Q: The target is an archease domain-containing protein from unclassified Candidatus Omnitrophota, and the binder is a nanobody, numbered sequentially along its chain.
Target sequence: MKKFELIEHTADIGVRVYAEDLKELFKNSAQALISLLVNEKKEGRKEKAIKLEAESLEELLVNWLNELISLFFAEKFLFCSCDLEIKENKPLKTLEAKIKGIDFDPYSNKINMEIKAATYHNLKIKKKQDKLEVDIIFDI
Starting nanobody, the first template: EVQLVESGGGLVQAGGSLRLSCVASGIELDDSLHAWYRQPPGNERDWVATIVNDLTAYADSVKGRFTVSRDNAKNTLYLQMNSLEPEDTATYYCWDRRNKIWGQGTLVTVSS

This is the structural model for those sequences.
Amino acid sequence: MKKFELIEHTADIGVRVYAEDLKELFKNSAQALISLLVNEKKEGRKEKAIKLEAESLEELLVNWLNELISLFFAEKFLFCSCDLEIKENKPLKTLEAKIKGIDFDPYSNKINMEIKAATYHNLKIKKKQDKLEVDIIFDI
Amino acid sequence: EVQLVESGGGLVQAGGSLRLSCVASGIELDDSLHAWYRQPPGNERDWVATIVNDLTAYADSVKGRFTVSRDNAKNTLYLQMNSLEPEDTATYYCWDRRNKIWGQGTLVTVSS
């Protein structure tokens, strides 16, 4: 099954992400982001923990992606892979992830493009026949 | 100085094919975002196709007929155009996002 594909947006860039469940959706969204940033797939040994909370799954997804963007540009850490869990508690949804990555300086290495943030533009996680889909627009 | 130079345009009959080239000089083309745009006579410049890494996207009007690709050995971005229609008549430009430069364009005329 296709995990994601590029979609056009005039001044920005977007991806359509597909998954069978929320965990896969968040993982595939992270991989889409990384594919926009760098070309080669890398294996990572450095570990970090991420814990996020939000009132909606859409907000949680944006926070997740923006954390990875911040790690890349501000802390020079390239996300490679993760184990994550999402709990849909009320009133807050939570994400706990153990991520693996590498030191990678985006200012001294070639990258495919700069990305400022994941946005809320038209952001809606859709359920179609027990599968999930989301269009994510990045500010560039 | 970085330059992009398009070529391969010309007059072609409807249903025909053309392959446009965009050769970069002053830099190496890489896996960063590159795109093709077109400007029909008397109209604004419209997006046609984008390539970044190994991901591609196409305007609905050309999807299935056009293919964007890149050849690093030749430092060249390509646009393969099949099943051309009169509505495809335009000046075609390549775009390099990192350096924010346009090519000078190559004219494609599709006759009915």
The structures are modelled, and each effect is read from how a structure prediction model scores the interface; no experiment has confirmed any of it. The first edit is V52→A, in CDR2. What does it do?

A: V52→A is computed to be strongly unfavorable, so the template is unchanged. In the template, the binder's V52 packs against the target's L6 and N112. With alanine, the model settles on no trustworthy pose, so there are no new contacts to compare. A likely reason is size: alanine fills less space beside L6.

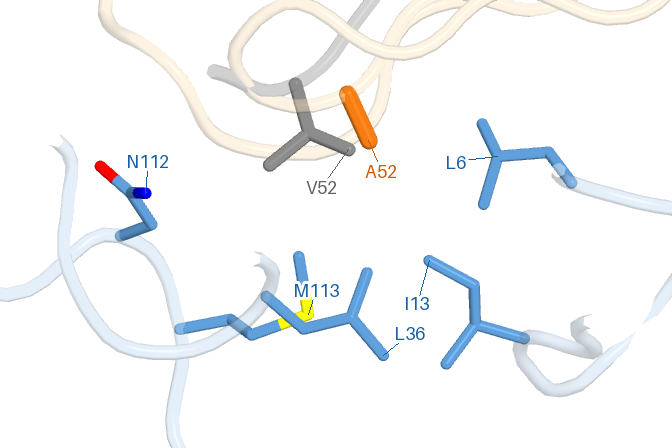
V52→A in close-up, with the old side chain gray, the new one orange and target residues L6, I13, L36, N112 and M113 blue. Only one of the repeated predictions is pictured each time, with dashes for its possible hydrogen bonds; the text follows the consensus of the predictions, so the two can differ.

Q: L55 is also in CDR2. What about L55→F?

A: L55→F is computed to be strongly unfavorable, and the template stays. L55 lies against F4 and L6 of the target, a greasy patch. Phenylalanine is greasy too, so lost hydrophobicity is an unlikely cause; its larger ring may simply not fit. The pose is too uncertain to show where the ring goes.

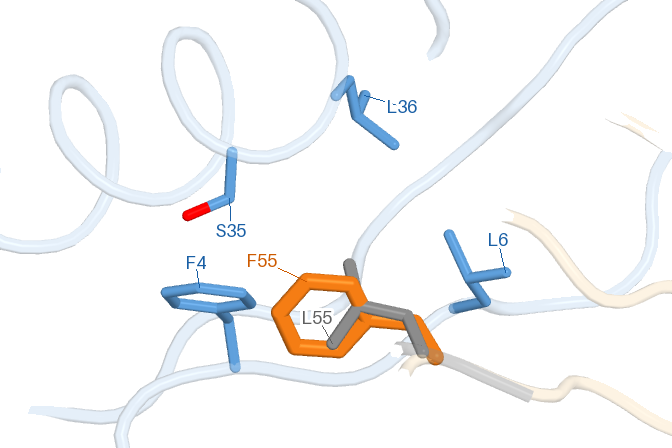
Close-up of L55→F with target residues F4, L6, S35 and L36.

Q: And T50→I, at the start of the same loop?

A: This edit is computed to be unfavorable, though less severely, and is not kept. T50 packs on the target's L6. Isoleucine should suit a greasy neighbor, yet the model finds no dependable pose for it. The extra bulk may be the problem, but no contacts are available to test that.

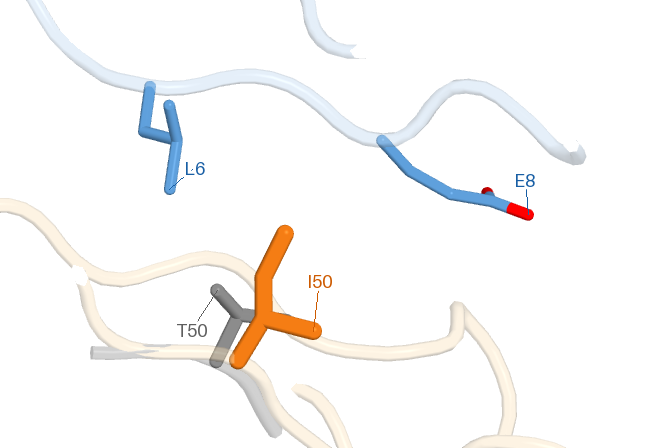
Close-up of T50→I with target residues L6 and E8.

Q: In CDR1, what happens with D31→A?

A: D31→A is computed to be favorable, and A31 enters the template. D31 hydrogen-bonds to the target's N39 and packs on it; A31 rests on K110 instead. The backbone of the binder's D30 now hydrogen-bonds to N39, and V52 gains contact with M113, while S32 loses its packing on N112. The new bond from D30 may make up for the one lost, but the contacts don't fully account for the gain.

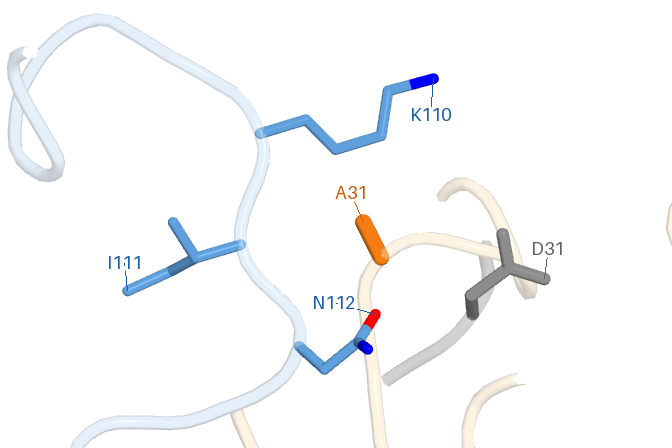
D31→A with the old binder laid onto the new pose, beside target residues K110, I111 and N112.

Q: With A31 in place, how does V52→S fare?

A: It is computed to be strongly unfavorable, leaving the template as it was. V52 now touches L6, N112 and M113 of the target. Serine is smaller and polar, a poor match for L6 and M113, which probably explains the result. Again the model gives no reliable pose.

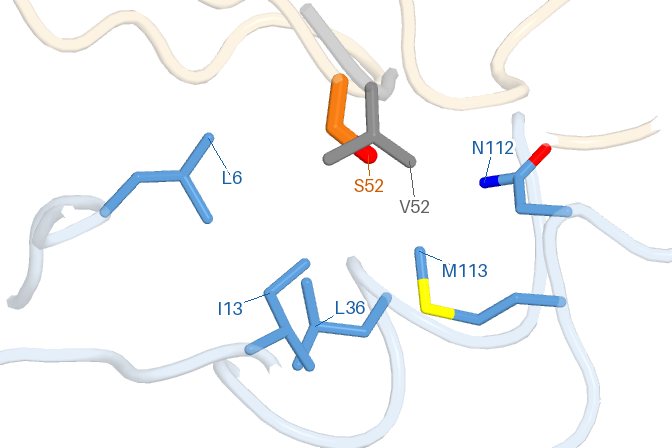
Close-up of V52→S with target residues L6, I13, L36, N112 and M113.

Q: N53→Q keeps the amide group and lengthens the side chain. What is its effect?

A: Strongly unfavorable, by the computation, and N53 remains. Its side chain hydrogen-bonds to the backbone of the target's S35, V38 and N39, and it packs on N39. Glutamine can form the same kinds of bond, so its extra length is the likelier fault. No confident arrangement emerges to show what replaces those bonds.

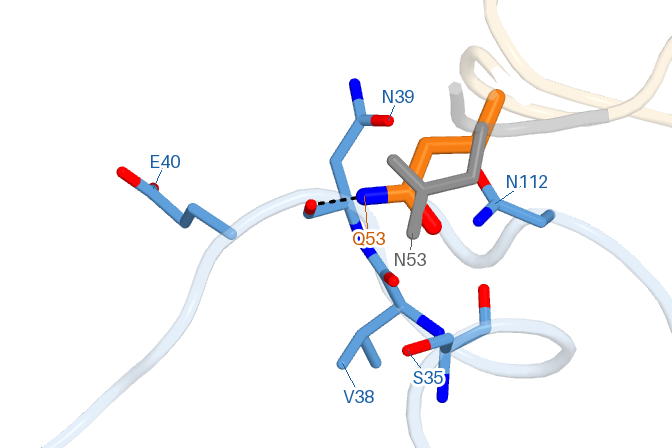
Close-up of N53→Q with target residues S35, V38, N39, E40 and N112.

Q: Back in CDR1, what does S32→G do?

A: S32→G is computed to be strongly favorable, and G32 joins the template. S32 only grazes the target's N112, whereas the backbone of G32 hydrogen-bonds to it. The side chain of R98, in CDR3, also gains a hydrogen bond to the backbone of N112. Having no side chain, glycine may let the loop come closer here.

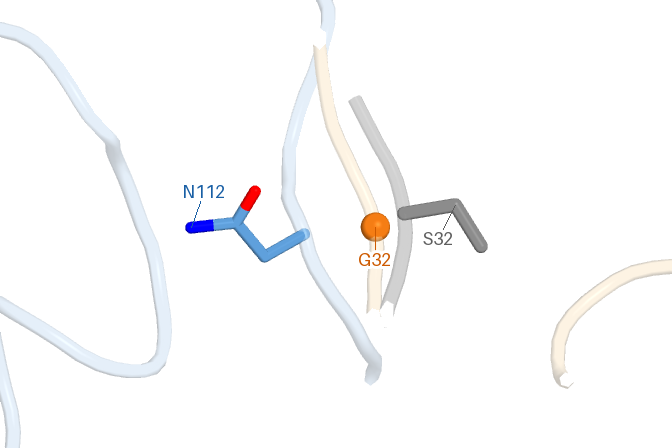
Close-up of S32→G with target residue N112.

Q: The next design makes two edits together, D30→E and A31→Y. How does the pair do?

A: The pair is computed to be favorable, and both edits are carried forward. E30 keeps its backbone hydrogen bond to the target's N39 but gives up the salt bridge and packing that D30 had with K110. Y31 packs on K110, as A31 did, but with a much larger, aromatic side chain. That added surface may help, although this design can't divide the credit between the two.

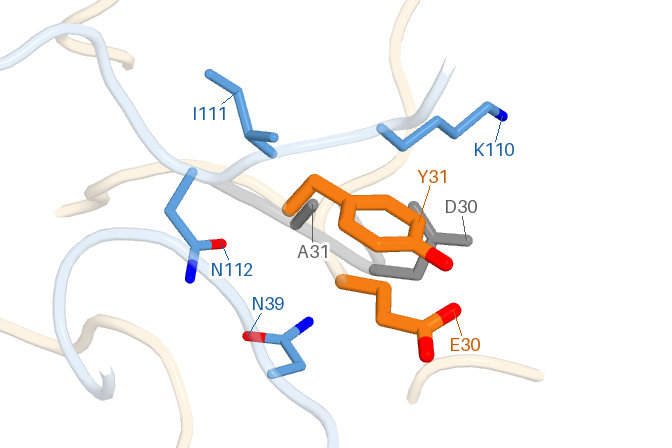
Close-up of D30→E and A31→Y with target residues N39, K110, I111 and N112.

Q: Another pair: L55→T in CDR2 with R98→G in CDR3?

A: Together they are computed to be strongly unfavorable, so neither is kept. T55 still touches the target's L6 but loses F4. G98 has no side chain to replace R98's hydrogen bonds to the backbone of I111 and N112, and it makes no steady contact. Both losses plausibly matter; their shares can't be separated.

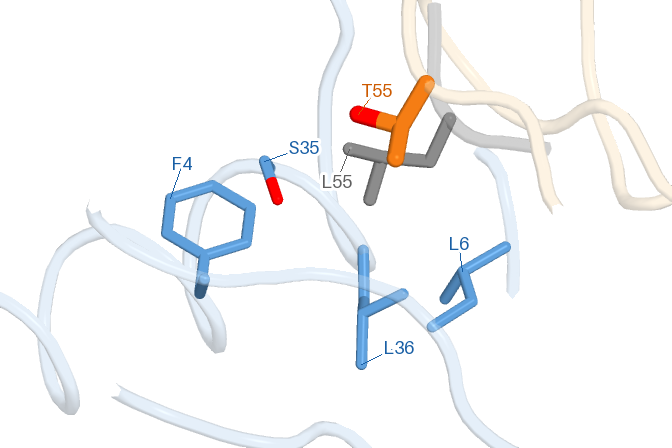
Close-up of L55→T with target residues F4, L6, S35 and L36.

Q: What if the new glycine becomes proline, G32→P?

A: G32→P is computed to be strongly unfavorable, and G32 stays. Its backbone hydrogen bond to the target's N112 gives way to packing by P32. Neighbors shift too: Y31 leaves K110 for I111, N112 and M113, E30 loses its backbone bond to N39, and L33 loses I13. Proline's bulk and stiffness probably disturb the loop.

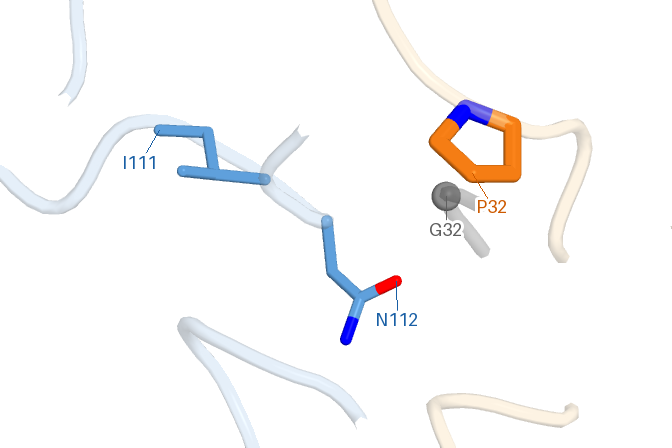
Close-up of G32→P with target residues I111 and N112.

Q: N53→A removes the amide altogether. What then?

A: The edit is computed to be unfavorable, and the template holds. N53's side-chain hydrogen bonds to the backbone of the target's S35 and V38 disappear, and A53 only brushes S35, N39 and N112. Alanine's small, nonpolar side chain can't form such bonds, which fits the result.

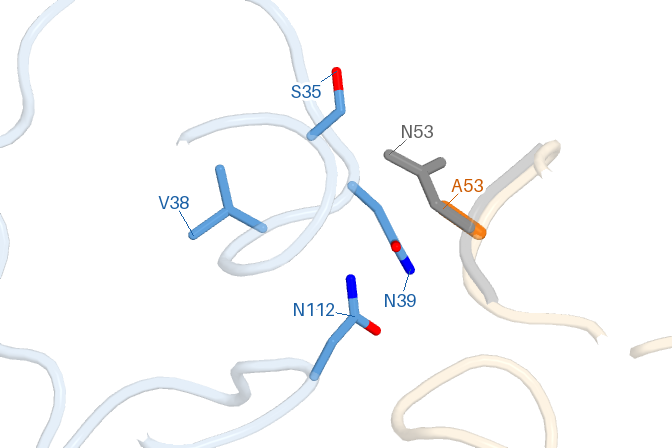
Close-up of N53→A with target residues S35, V38, N39 and N112.

Q: How about Y31→L and N53→M in one design?

A: That combination is computed to be strongly unfavorable and is dropped. L31 still packs on the target's K110 and adds N39. M53 packs on S35 and N39 but makes none of N53's hydrogen bonds to the backbone of S35 and V38. Losing those bonds is a probable contributor, though the design doesn't isolate either edit.

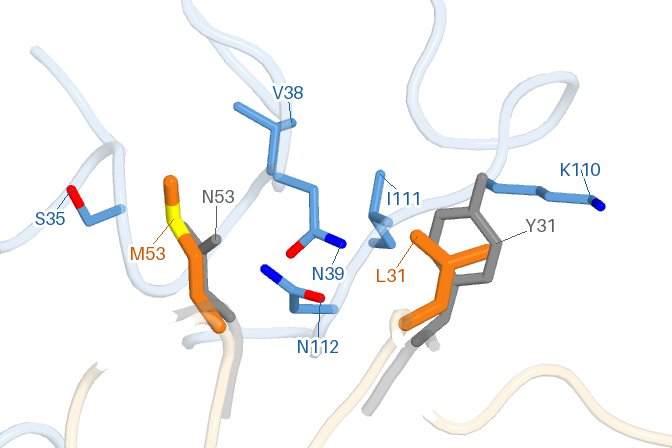
Close-up of Y31→L and N53→M with target residues S35, V38, N39, K110, I111 and N112.

Q: In CDR3, what does R97→N change?

A: R97→N is computed to be neutral, so R97 is retained. Its side chain hydrogen-bonds to the backbone of the target's A11 and packs on I140; N97 merely skims I140. The salt bridge between the binder's E28 and the target's K110 also vanishes. Those losses would suggest a penalty, and the contacts don't show why none appears.

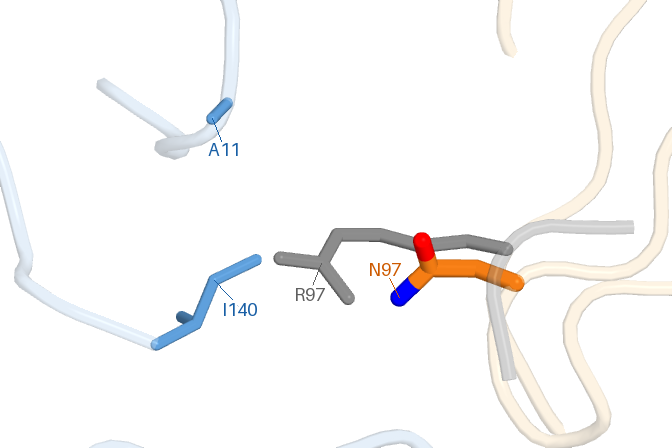
Close-up of R97→N with target residues A11 and I140.

Q: And Y31→E together with G32→L?

A: The two are computed to be strongly unfavorable, and the template keeps Y31 and G32. E31 still packs on K110, whose charge is opposite to its own. L32, however, only grazes N112 where G32 made a backbone hydrogen bond, and R98 loses its bond to the backbone of N112. Leucine's bulk may be to blame, but the edits were not tested apart.

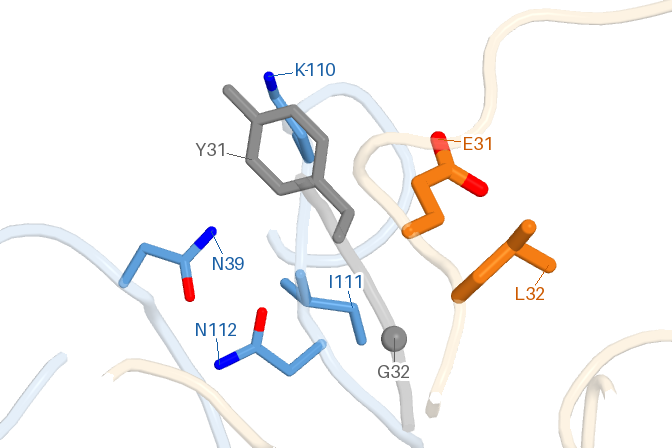
Close-up of Y31→E and G32→L with target residues N39, K110, I111 and N112.

Q: Y31→F takes away only the hydroxyl. Does that matter?

A: Apparently not: the edit is computed to be neutral, and Y31 stays. The ring still packs on the target's K110 and also reaches N39. Tyrosine's hydroxyl has no recorded hydrogen bond to the target, so losing it plausibly costs little.

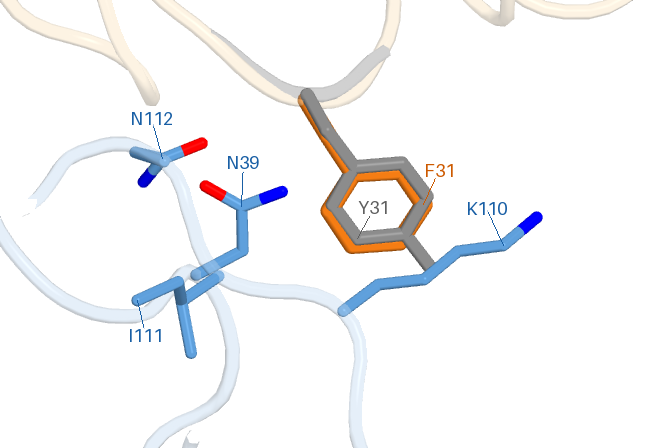
Close-up of Y31→F with target residues N39, K110, I111 and N112.

Q: And Y31→N, which takes away the ring?

A: Y31→N is computed to be unfavorable, so the template doesn't change. N31 packs on K110 as Y31 does, so the list of contacts alone doesn't explain the drop. Asparagine is smaller and not aromatic, and probably covers less of the target.

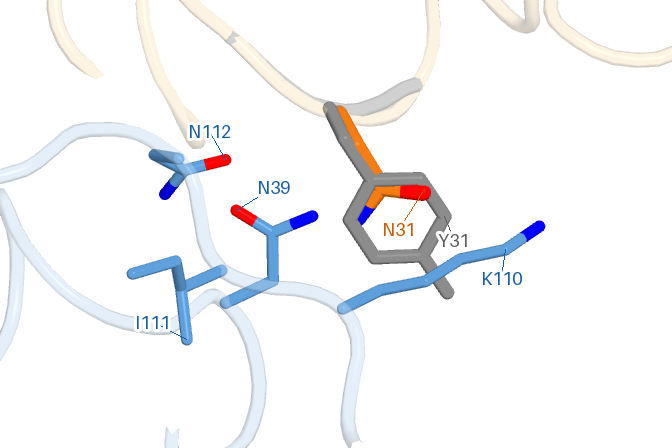
Close-up of Y31→N with target residues N39, K110, I111 and N112.

Q: What about N53→P in CDR2?

A: It is computed to be strongly unfavorable, and N53 remains. P53 packs on the target's N39 and N112 but lacks N53's side-chain hydrogen bonds to the backbone of S35 and V38. Nearby, V52 loses N112. Proline has no polar side-chain group to restore those bonds, a likely part of the cost.

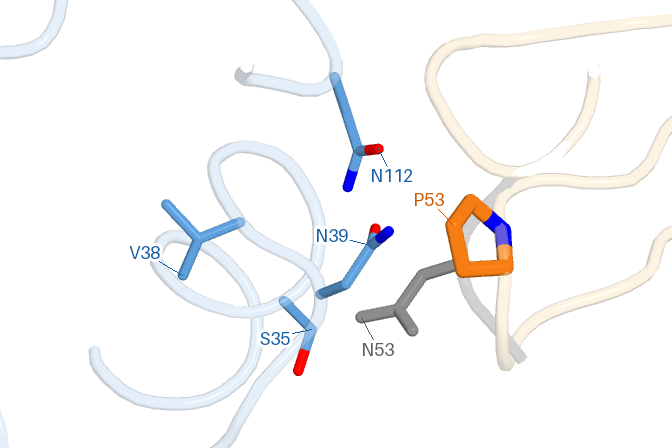
Close-up of N53→P with target residues S35, V38, N39 and N112.

Q: L55→F can be tried again, now alongside E30, Y31 and G32. What is the effect in this template?

A: Here L55→F is computed to be unfavorable, less severely than in the starting design, and L55 is kept. This time there is a pose to read: F55 packs on the target's F4 and S35 but loses L6. The E28 salt bridge with K110 and L33's contact with I13 go as well. The larger ring probably fits poorly beside L6.

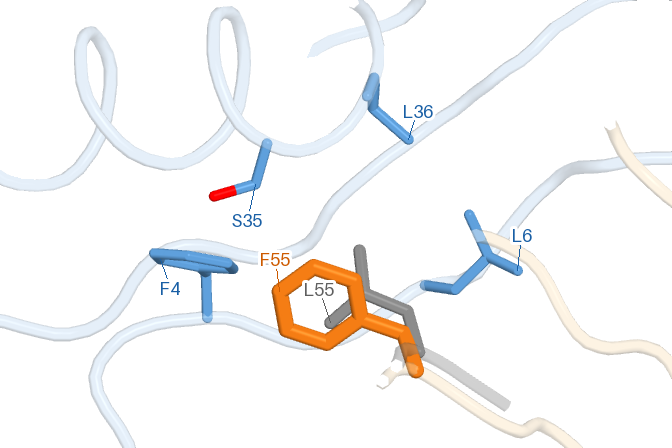
Close-up of L55→F with target residues F4, L6, S35 and L36.

Q: Which design is the overall best?

A: It is the template carrying D30→E, D31→Y and S32→G relative to the start. Together these changes are computed to be strongly favorable.
Final sequence: EVQLVESGGGLVQAGGSLRLSCVASGIELEYGLHAWYRQPPGNERDWVATIVNDLTAYADSVKGRFTVSRDNAKNTLYLQMNSLEPEDTATYYCWDRRNKIWGQGTLVTVSS

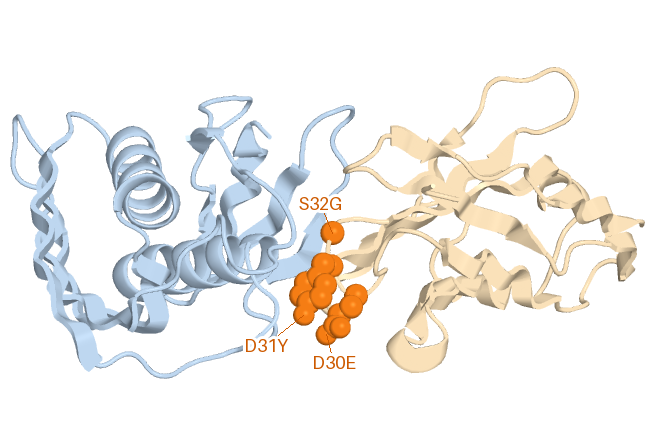
The whole final complex, with the target pale blue, the binder pale orange and the side chains that differ from the start shown as orange spheres.

Q: So what does this target want from a binder?

A: The predictions favor a snug CDR2. Position 52 wants valine against L6, N112 and, in some poses, M113; alanine and serine both fail there. Position 55 wants leucine across F4 and L6, not a larger phenylalanine. Position 50 favors threonine over bulkier isoleucine. Position 53 wants asparagine, short and able to hydrogen-bond to the backbone of S35 and V38: alanine loses the bonds, proline does too, and glutamine is probably too long.

In CDR1, position 32 favors glycine, whose backbone bonds to N112. Serine and proline do worse, and leucine fails in a pair. Position 31 favors an aromatic ring over K110, with tyrosine and phenylalanine equivalent and asparagine worse. The separate value of glutamate at 30 is unresolved.

In CDR3, R98 offers side-chain hydrogen bonds to the backbone of I111 and N112, but its removal was tested only alongside L55→T. Position 97 looks tolerant, at least of asparagine. The main things to avoid are extra bulk at 32, 50 and 55, lost volume at 52, and any side chain at 53 that gives up asparagine's bonds.